The target is a carbohydrate kinase PfkB domain-containing protein from Micromonospora sp.

Target sequence: MTFDPNARPAITPDVAQVLPRVERLVRLSDVVKVSDEDLGWYHPGADPVEVARAWTASGPVLVVVTRGADGSVLVRGDEVVTVPGVPVTVADTIGAGDTFMGALIDALVGLGAHGPTARGARRTEPGELRRAASRSASAAAITVSRPGADPPTPAELDAATQAATA

Starting binder: RREYLRLVSEGGVYAALYRFRGRYYASFSLDEDLDYPDNPNFIEVFDTREEAERALKRTRRIFRAVFFDDR

Predicted structure:
Amino acid sequence: MTFDPNARPAITPDVAQVLPRVERLVRLSDVVKVSDEDLGWYHPGADPVEVARAWTASGPVLVVVTRGADGSVLVRGDEVVTVPGVPVTVADTIGAGDTFMGALIDALVGLGAHGPTARGARRTEPGELRRAASRSASAAAITVSRPGADPPTPAELDAATQAATA
Amino acid sequence: RREYLRLVSEGGVYAALYRFRGRYYASFSLDEDLDYPDNPNFIEVFDTREEAERALKRTRRIFRAVFFDDR
Repeated sequence: MTFDPNARPAITPDVAQVLPRVERLVRLSDVVKVSDEDLGWYHPGADPVEVARAWTASGPVLVVVTRGADGSVLVRGDEVVTVPGVPVTVADTIGAGDTFMGALIDALVGLGAHGPTARGARRTEPGELRRAASRSASAAAITVSRPGADPPTPAELDAATQAATA
Repeated sequence: RREYLRLVSEGGVYAALYRFRGRYYASFSLDEDLDYPDNPNFIEVFDTREEAERALKRTRRIFRAVFFDDR
């Protein structure tokens, strides 16, 4: 079960009411994807990586912290793997989180870490996780480079990924 | 493109079962617009429809318990 505790302050304005429920849902999850901005709203002043580390101690086997232009961080207990960001001229950030999450889930499915085997992400090679996060960041970069929540097709993502490595 | 097979709402929890790229998804939201970007959500992915339908039922129960467990 992959969870994105995406903060909605306009709808749920009081973090004190929301956070206990969010953290209960985190404890029930196998994989969590969360932005550093949302972690800052949930835990002001805390280091997002240390929050993610504590979350992996509570239940999920993998927490992915997205950091926009600064890339992402993959946390599995004491293991912390950083992934560089994808340079892009930002037109609109709406839907970036959903795009990253969709691409991450697709990559984990391709690695056999889904459904009953979702917790297999604990044993996935660090290089495979890094590639999954890099592909997810590339997908999100395409989405933010154009107006609206307009995620890339698989073909657009494959083409962009191939061009970057050529 | 998602092929929606079941849409369920109960007690403020909105859930969908859909097929996408040869696999079956159970997704859950508190927002009845399941396509609204950047909503809080859970997603589970399975190789079979039967697994996804069982997950839809189990996770709806868990989600309700978390949000409607009053003290």

All structures and binding changes described here were predicted by a computational model, not observed.

## Design 1: F20M, N41D

Binder F20, in strand 2, had no steady target contact, while N41, in strand 4, paired its backbone with target D4. Computed against the starting binder, the changes were positive for binding and became the baseline. D41 kept the pairing and added a salt bridge to target R8, while M20 stayed off the interface. The charge pair may have helped, but neither change was tested alone.

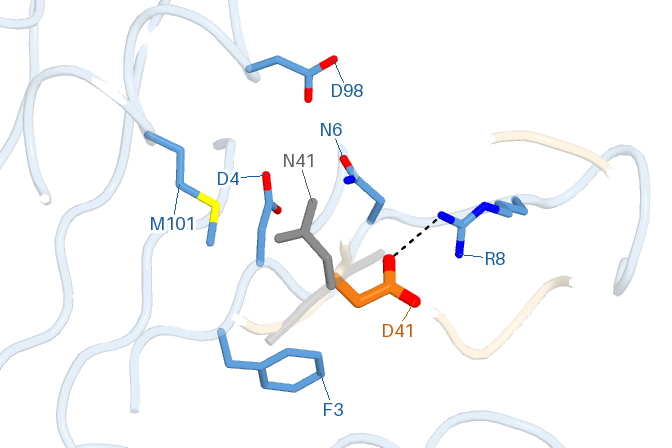
N41D, old side chain gray and new orange, with target residues including D4, N6 and R8 in blue. These views use one predicted model apiece and draw its polar contacts as dashes; some don't hold up in repeat predictions, and the text doesn't count them.

## Design 2: D31F

Binder loop residue D31 only grazed target R8. According to the structural model, D31F left binding essentially unaffected, and the baseline stood. The ring reached target R8, I11 and T12, but extra contact there apparently offered little.

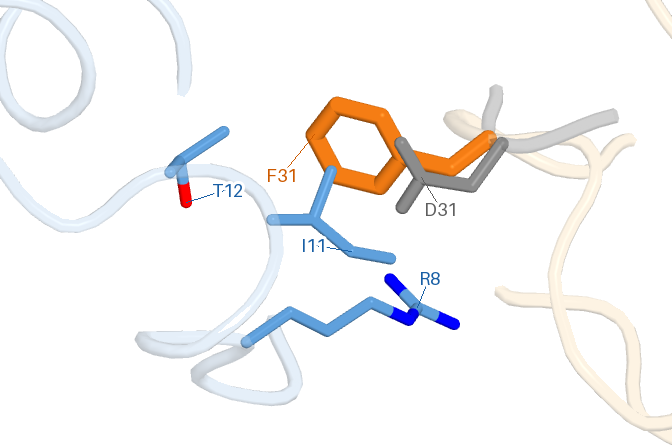
D31F with target R8, I11 and T12.

## Design 3: N39D, V66I

Binder loop residue N39 rested against target D98, and helix residue V66 against target R24 and L25. The variant was predicted to bind more strongly, and both changes were kept. D39 put a like charge beside target D98, and I66 retained only R24, so the contacts did not explain the gain.

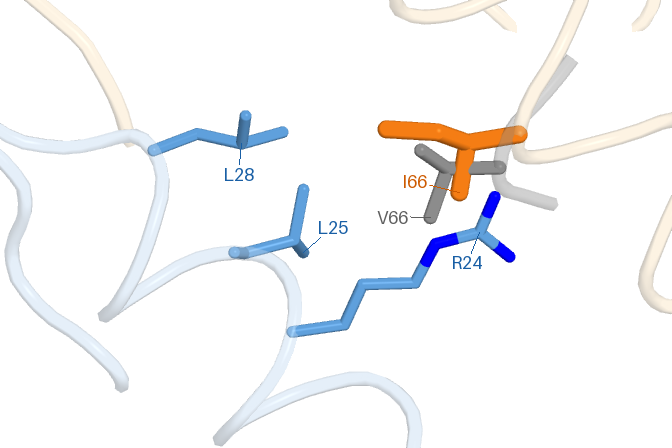
V66I with target R24, L25 and L28.

## Design 4: D39Y, D41Y

Binder D39 lay against target D98, while D41 touched target F3, paired with D4 and bridged to R8. Given two tyrosines, the variant was expected to fall short of the baseline and was dropped. Y39 reached target N6, R8 and I11, and Y41 hydrogen-bonded to target D4 and D98. However, the binder shifted, and its salt bridges from positions 33 and 41 to target R8 disappeared. The bulky rings may have displaced a better arrangement.

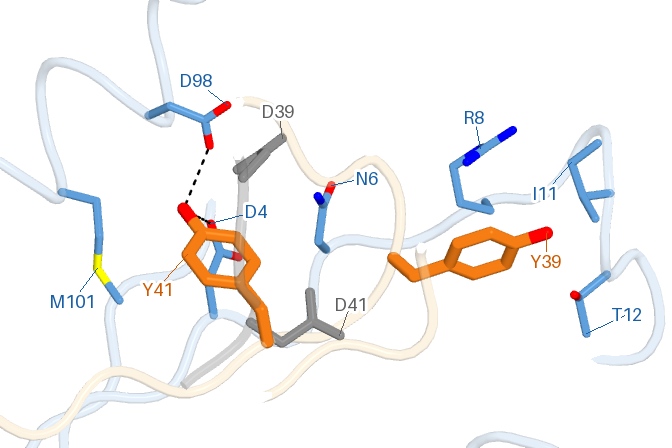
D41Y and D39Y with target D4, N6, R8, I11 and D98.

## Design 5: F42N, E44Y

In binder strand 4, F42 nestled against target M1, F3 and L25, and E44 touched target M1. Computed against the baseline, the pair was strongly negative for binding and was discarded. The model could not place the binder reliably. Putting a polar amide into a greasy patch was a plausible cause, though Y44 may have contributed.

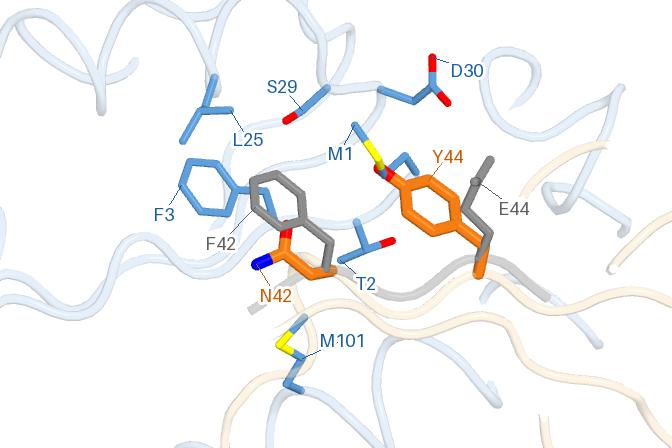
F42N and E44Y, laid onto the earlier pose, with target M1, F3 and L25.

## Design 6: E44D

Binder E44, in strand 4, lay against target M1. According to the model, shortening it to aspartate increased binding, making this the baseline. D44 kept M1 and hydrogen-bonded to the backbone of target G115, while binder F28 also reached M1. The shorter side chain probably positioned the carboxylate better.

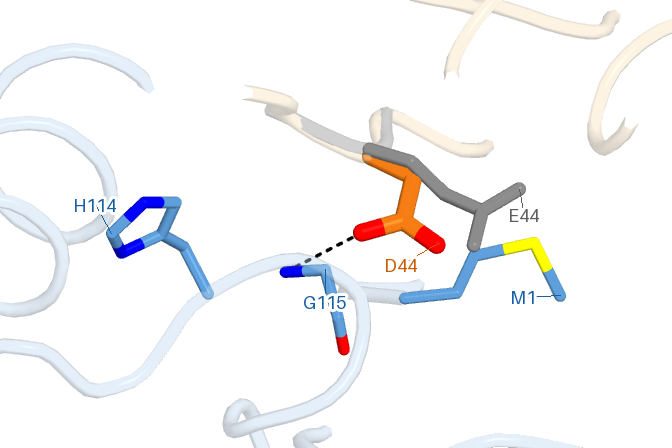
E44D with target M1, H114 and G115.

## Design 7: D41S, F42L

Binder D41 contacted target F3, D4 and R8, and F42 sat against target M1, F3 and L25. The variant was predicted to bind about as strongly as the baseline, which stayed. S41 kept only the backbone pairing, and L42 held target M1 and F3. The binder shifted, bringing its P37 to target R8, T12 and V18, which perhaps offset the lost salt bridge and the lost bond from binder D44 to target G115.

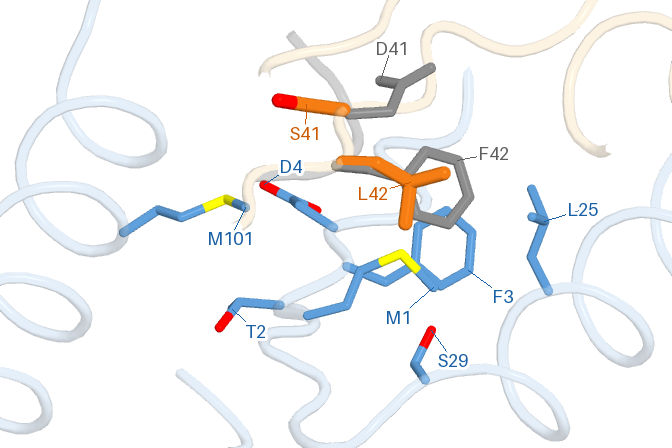
D41S and F42L with target M1, F3, D4 and L25.

## Design 8: F42E, F63Y

Binder F42 and helix residue F63 shared target M1 and L25, with F42 also touching F3. With these changes, binding was expected to fall far short of the baseline, and they were rejected. No trustworthy binding arrangement emerged. Burying a charge among nonpolar groups was probably costly, although the hydroxyl of Y63 could also have mattered.

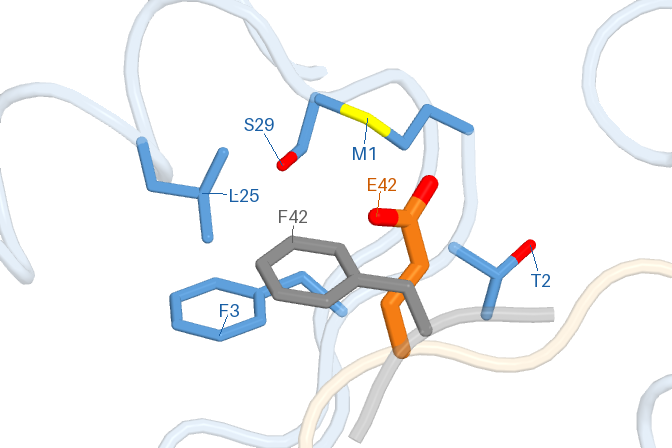
F42E with target M1, F3 and L25.

## Design 9: F42W, T59V

Binder F42 occupied the target's M1, F3 and L25 patch, and helix residue T59 brushed M1. The computed effect was strongly negative for binding, so the baseline remained. W42 kept those partners and hydrogen-bonded to target S29, while V59 still only brushed M1. Binder I43, D47 and F63 lost contact with target M101, H114 and M1, respectively, and binder D44 neared the like charge of target D30. The indole may have been too large, though it was not tested alone.

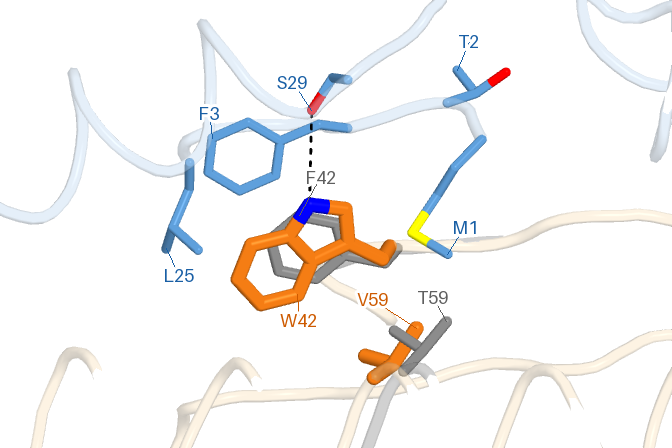
F42W and T59V with target M1, F3, L25 and S29.

## Design 10: F28V, E32P

Binder F28, in strand 3, touched target M1, while loop residue E32 had no lasting contact. According to the model, the changes decreased binding, and they were set aside. Neither new residue held the target, and binder I43, D47 and F63 lost the same contacts as in design 9. Either the smaller valine or a loop stiffened by proline could have been responsible.

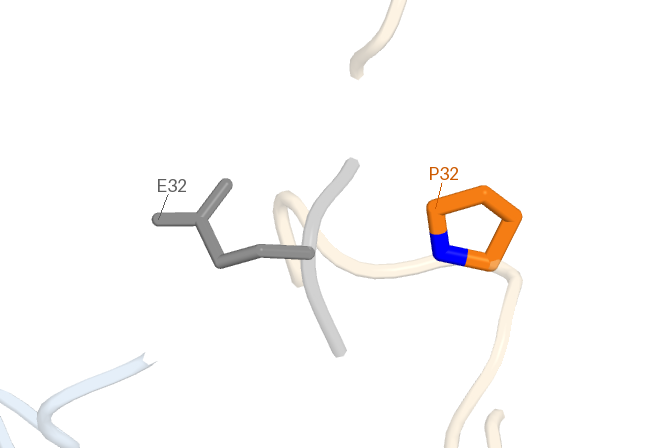
E32P, with the old binder laid onto the new pose and no target residue close enough to draw.

## Design 11: R23H

Binder R23, in strand 3, leaned on target V109 and hydrogen-bonded to H114. The R23H variant was predicted to bind about as strongly and was not adopted. H23 kept V109 but lost H114, and binder D44 lost its bond to target G115. Neither hydrogen bond seemed indispensable.

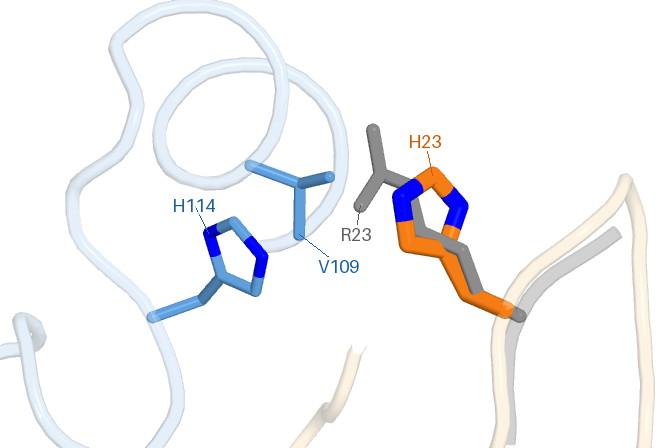
R23H with target V109 and H114.

## Design 12: E32M, D39Y

In the binder's loop, E32 was clear of the target and D39 adjoined target D98. This pair was expected to bind less well than the baseline and was dropped. M32 made no steady contact, and Y39 still touched target D98, while binder D69 lost its salt bridge to target R24. Removing the apparent repulsion at position 39 thus brought no net benefit, for reasons the local contacts left unclear.

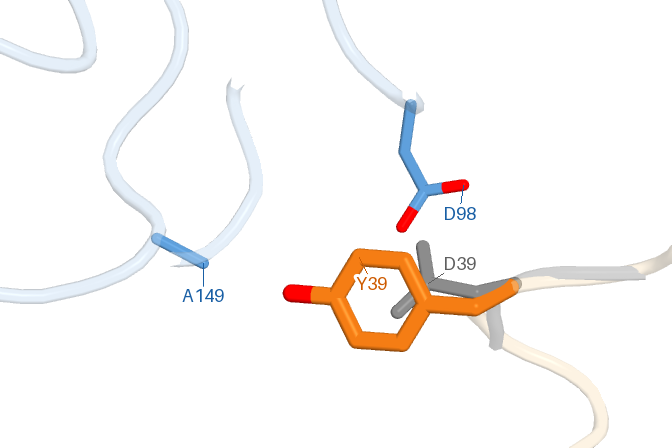
D39Y with target D98 and A149.

## Design 13: F67L

Binder helix residue F67 barely reached target R21. Computed against the baseline, F67L was positive for binding and was carried forward. L67 settled against target R21, and binder D41 gained a hydrogen bond to target N6. Leucine may have fitted the arginine's aliphatic stem better than the rigid ring did.

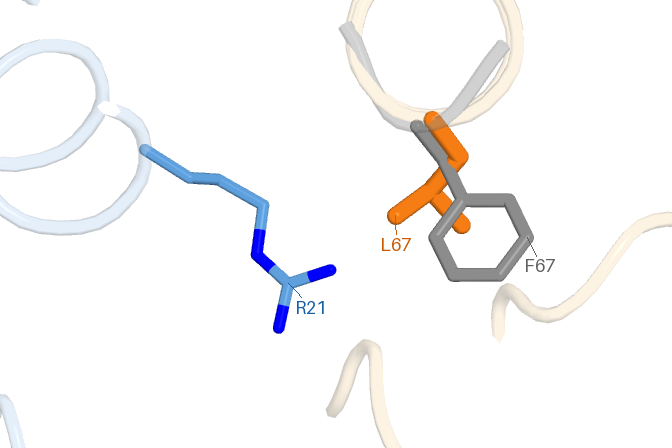
F67L with target R21.

## Design 14: L30F, I66T

Binder loop residue L30 touched target L25, and helix residue I66 lay against target R21 and R24. The model predicted decreased binding, so the baseline held. F30 kept L25, while T66 exchanged target R21 for L28, which binder I62 and F63 also reached. Binder D41 lost its bond to target N6, and binder D69 its bridge to target R24. Either change might have nudged the helix into a poorer position.

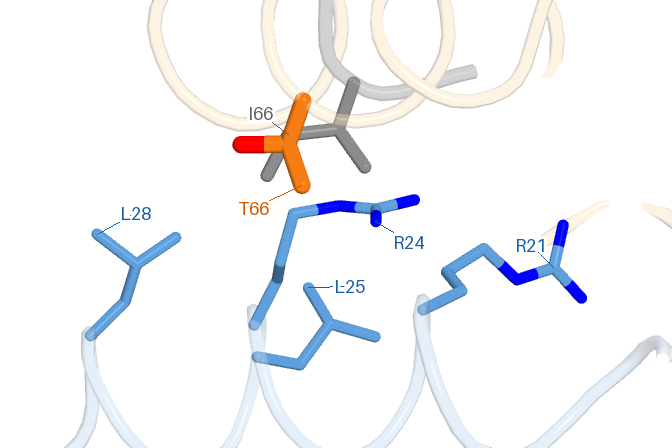
I66T with target R21, R24, L25 and L28.

## Design 15: D47S

Binder D47, in the loop after strand 4, hydrogen-bonded to target H114. The D47S variant was predicted to bind about as strongly, leaving the baseline in place. S47 only skimmed H114, but new hydrogen bonds from binder V45 to target H114 and binder D44 to target M1 may have compensated.

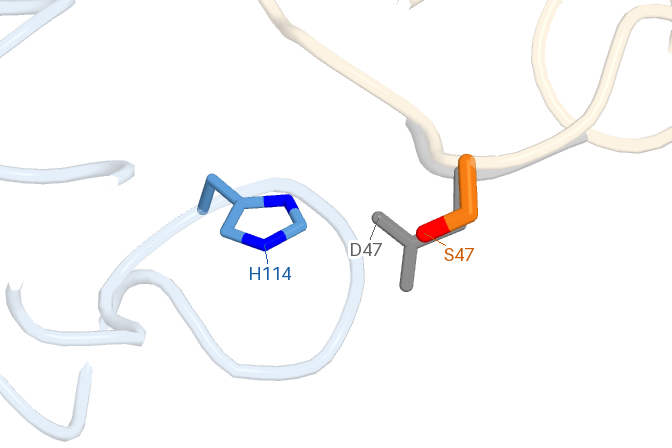
D47S with target H114.

## Design 16: D44M, D47Y

Binder D44 touched target M1 and hydrogen-bonded to G115, while D47 bonded to target H114. Given these changes, the variant was expected to fall well short of the baseline and was discarded. M44 kept only M1, Y47 made no steady contact, and binder V45 lost its backbone pairing with target G115. The larger side chains probably loosened this end of the strand, outweighing a new salt bridge from binder R2 to target D98.

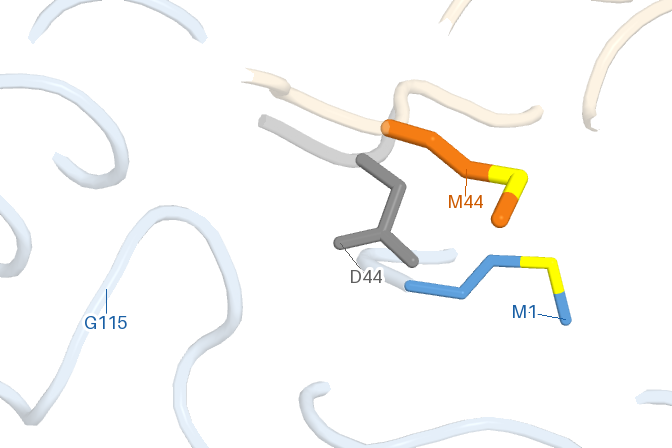
D44M with target M1 and G115.

## What the predictions favored

The best binder was design 13, carrying F20M, N39D, N41D, E44D, V66I and F67L. It was predicted to bind far better than the starting binder, with a confidently modelled interface.

Final binder: RREYLRLVSEGGVYAALYRMRGRYYASFSLDEDLDYPDDPDFIDVFDTREEAERALKRTRRIFRAILFDDR

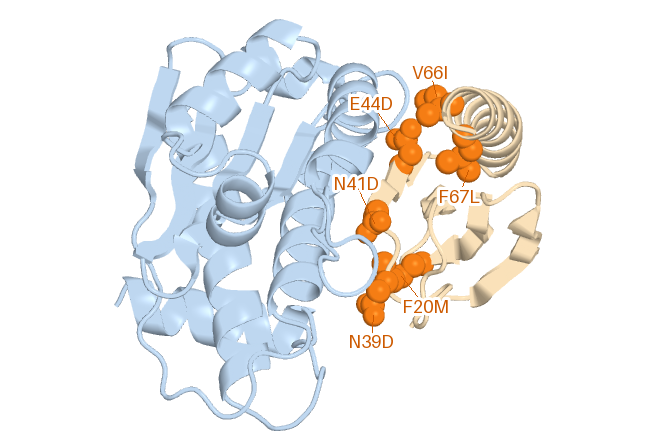
The final complex, with the target pale blue, the binder pale orange and side chains that differ from the start as orange spheres.

The predictions favored an interface built on binder strand 4, with the backbones of positions 41, 43 and 45 paired to target D4, T2 and G115. The target's M1, F3 and L25 patch suited a medium-sized hydrophobic residue at binder position 42: phenylalanine, or leucine in one shifted pose. Binder F28 and F63 helped cover target M1, while binder I43 and V45 met target M101, I105 and V109.

Around this core, the model favored short acidic side chains: binder D44 near target G115 and, less certainly, binder D41 near target R8. Against target R21 and R24, it favored aliphatic helix residues, binder L67 and possibly I66. Binder positions 23, 31 and 47 each tolerated a substitution without predicted gain.

The predictions argued against polar, charged or oversized residues at binder position 42, tyrosine at 39 or 41, and bulky residues at 44 and 47, although all of these were tested only in pairs. Added contacts alone did not ensure better predicted binding, especially when existing ones were disturbed.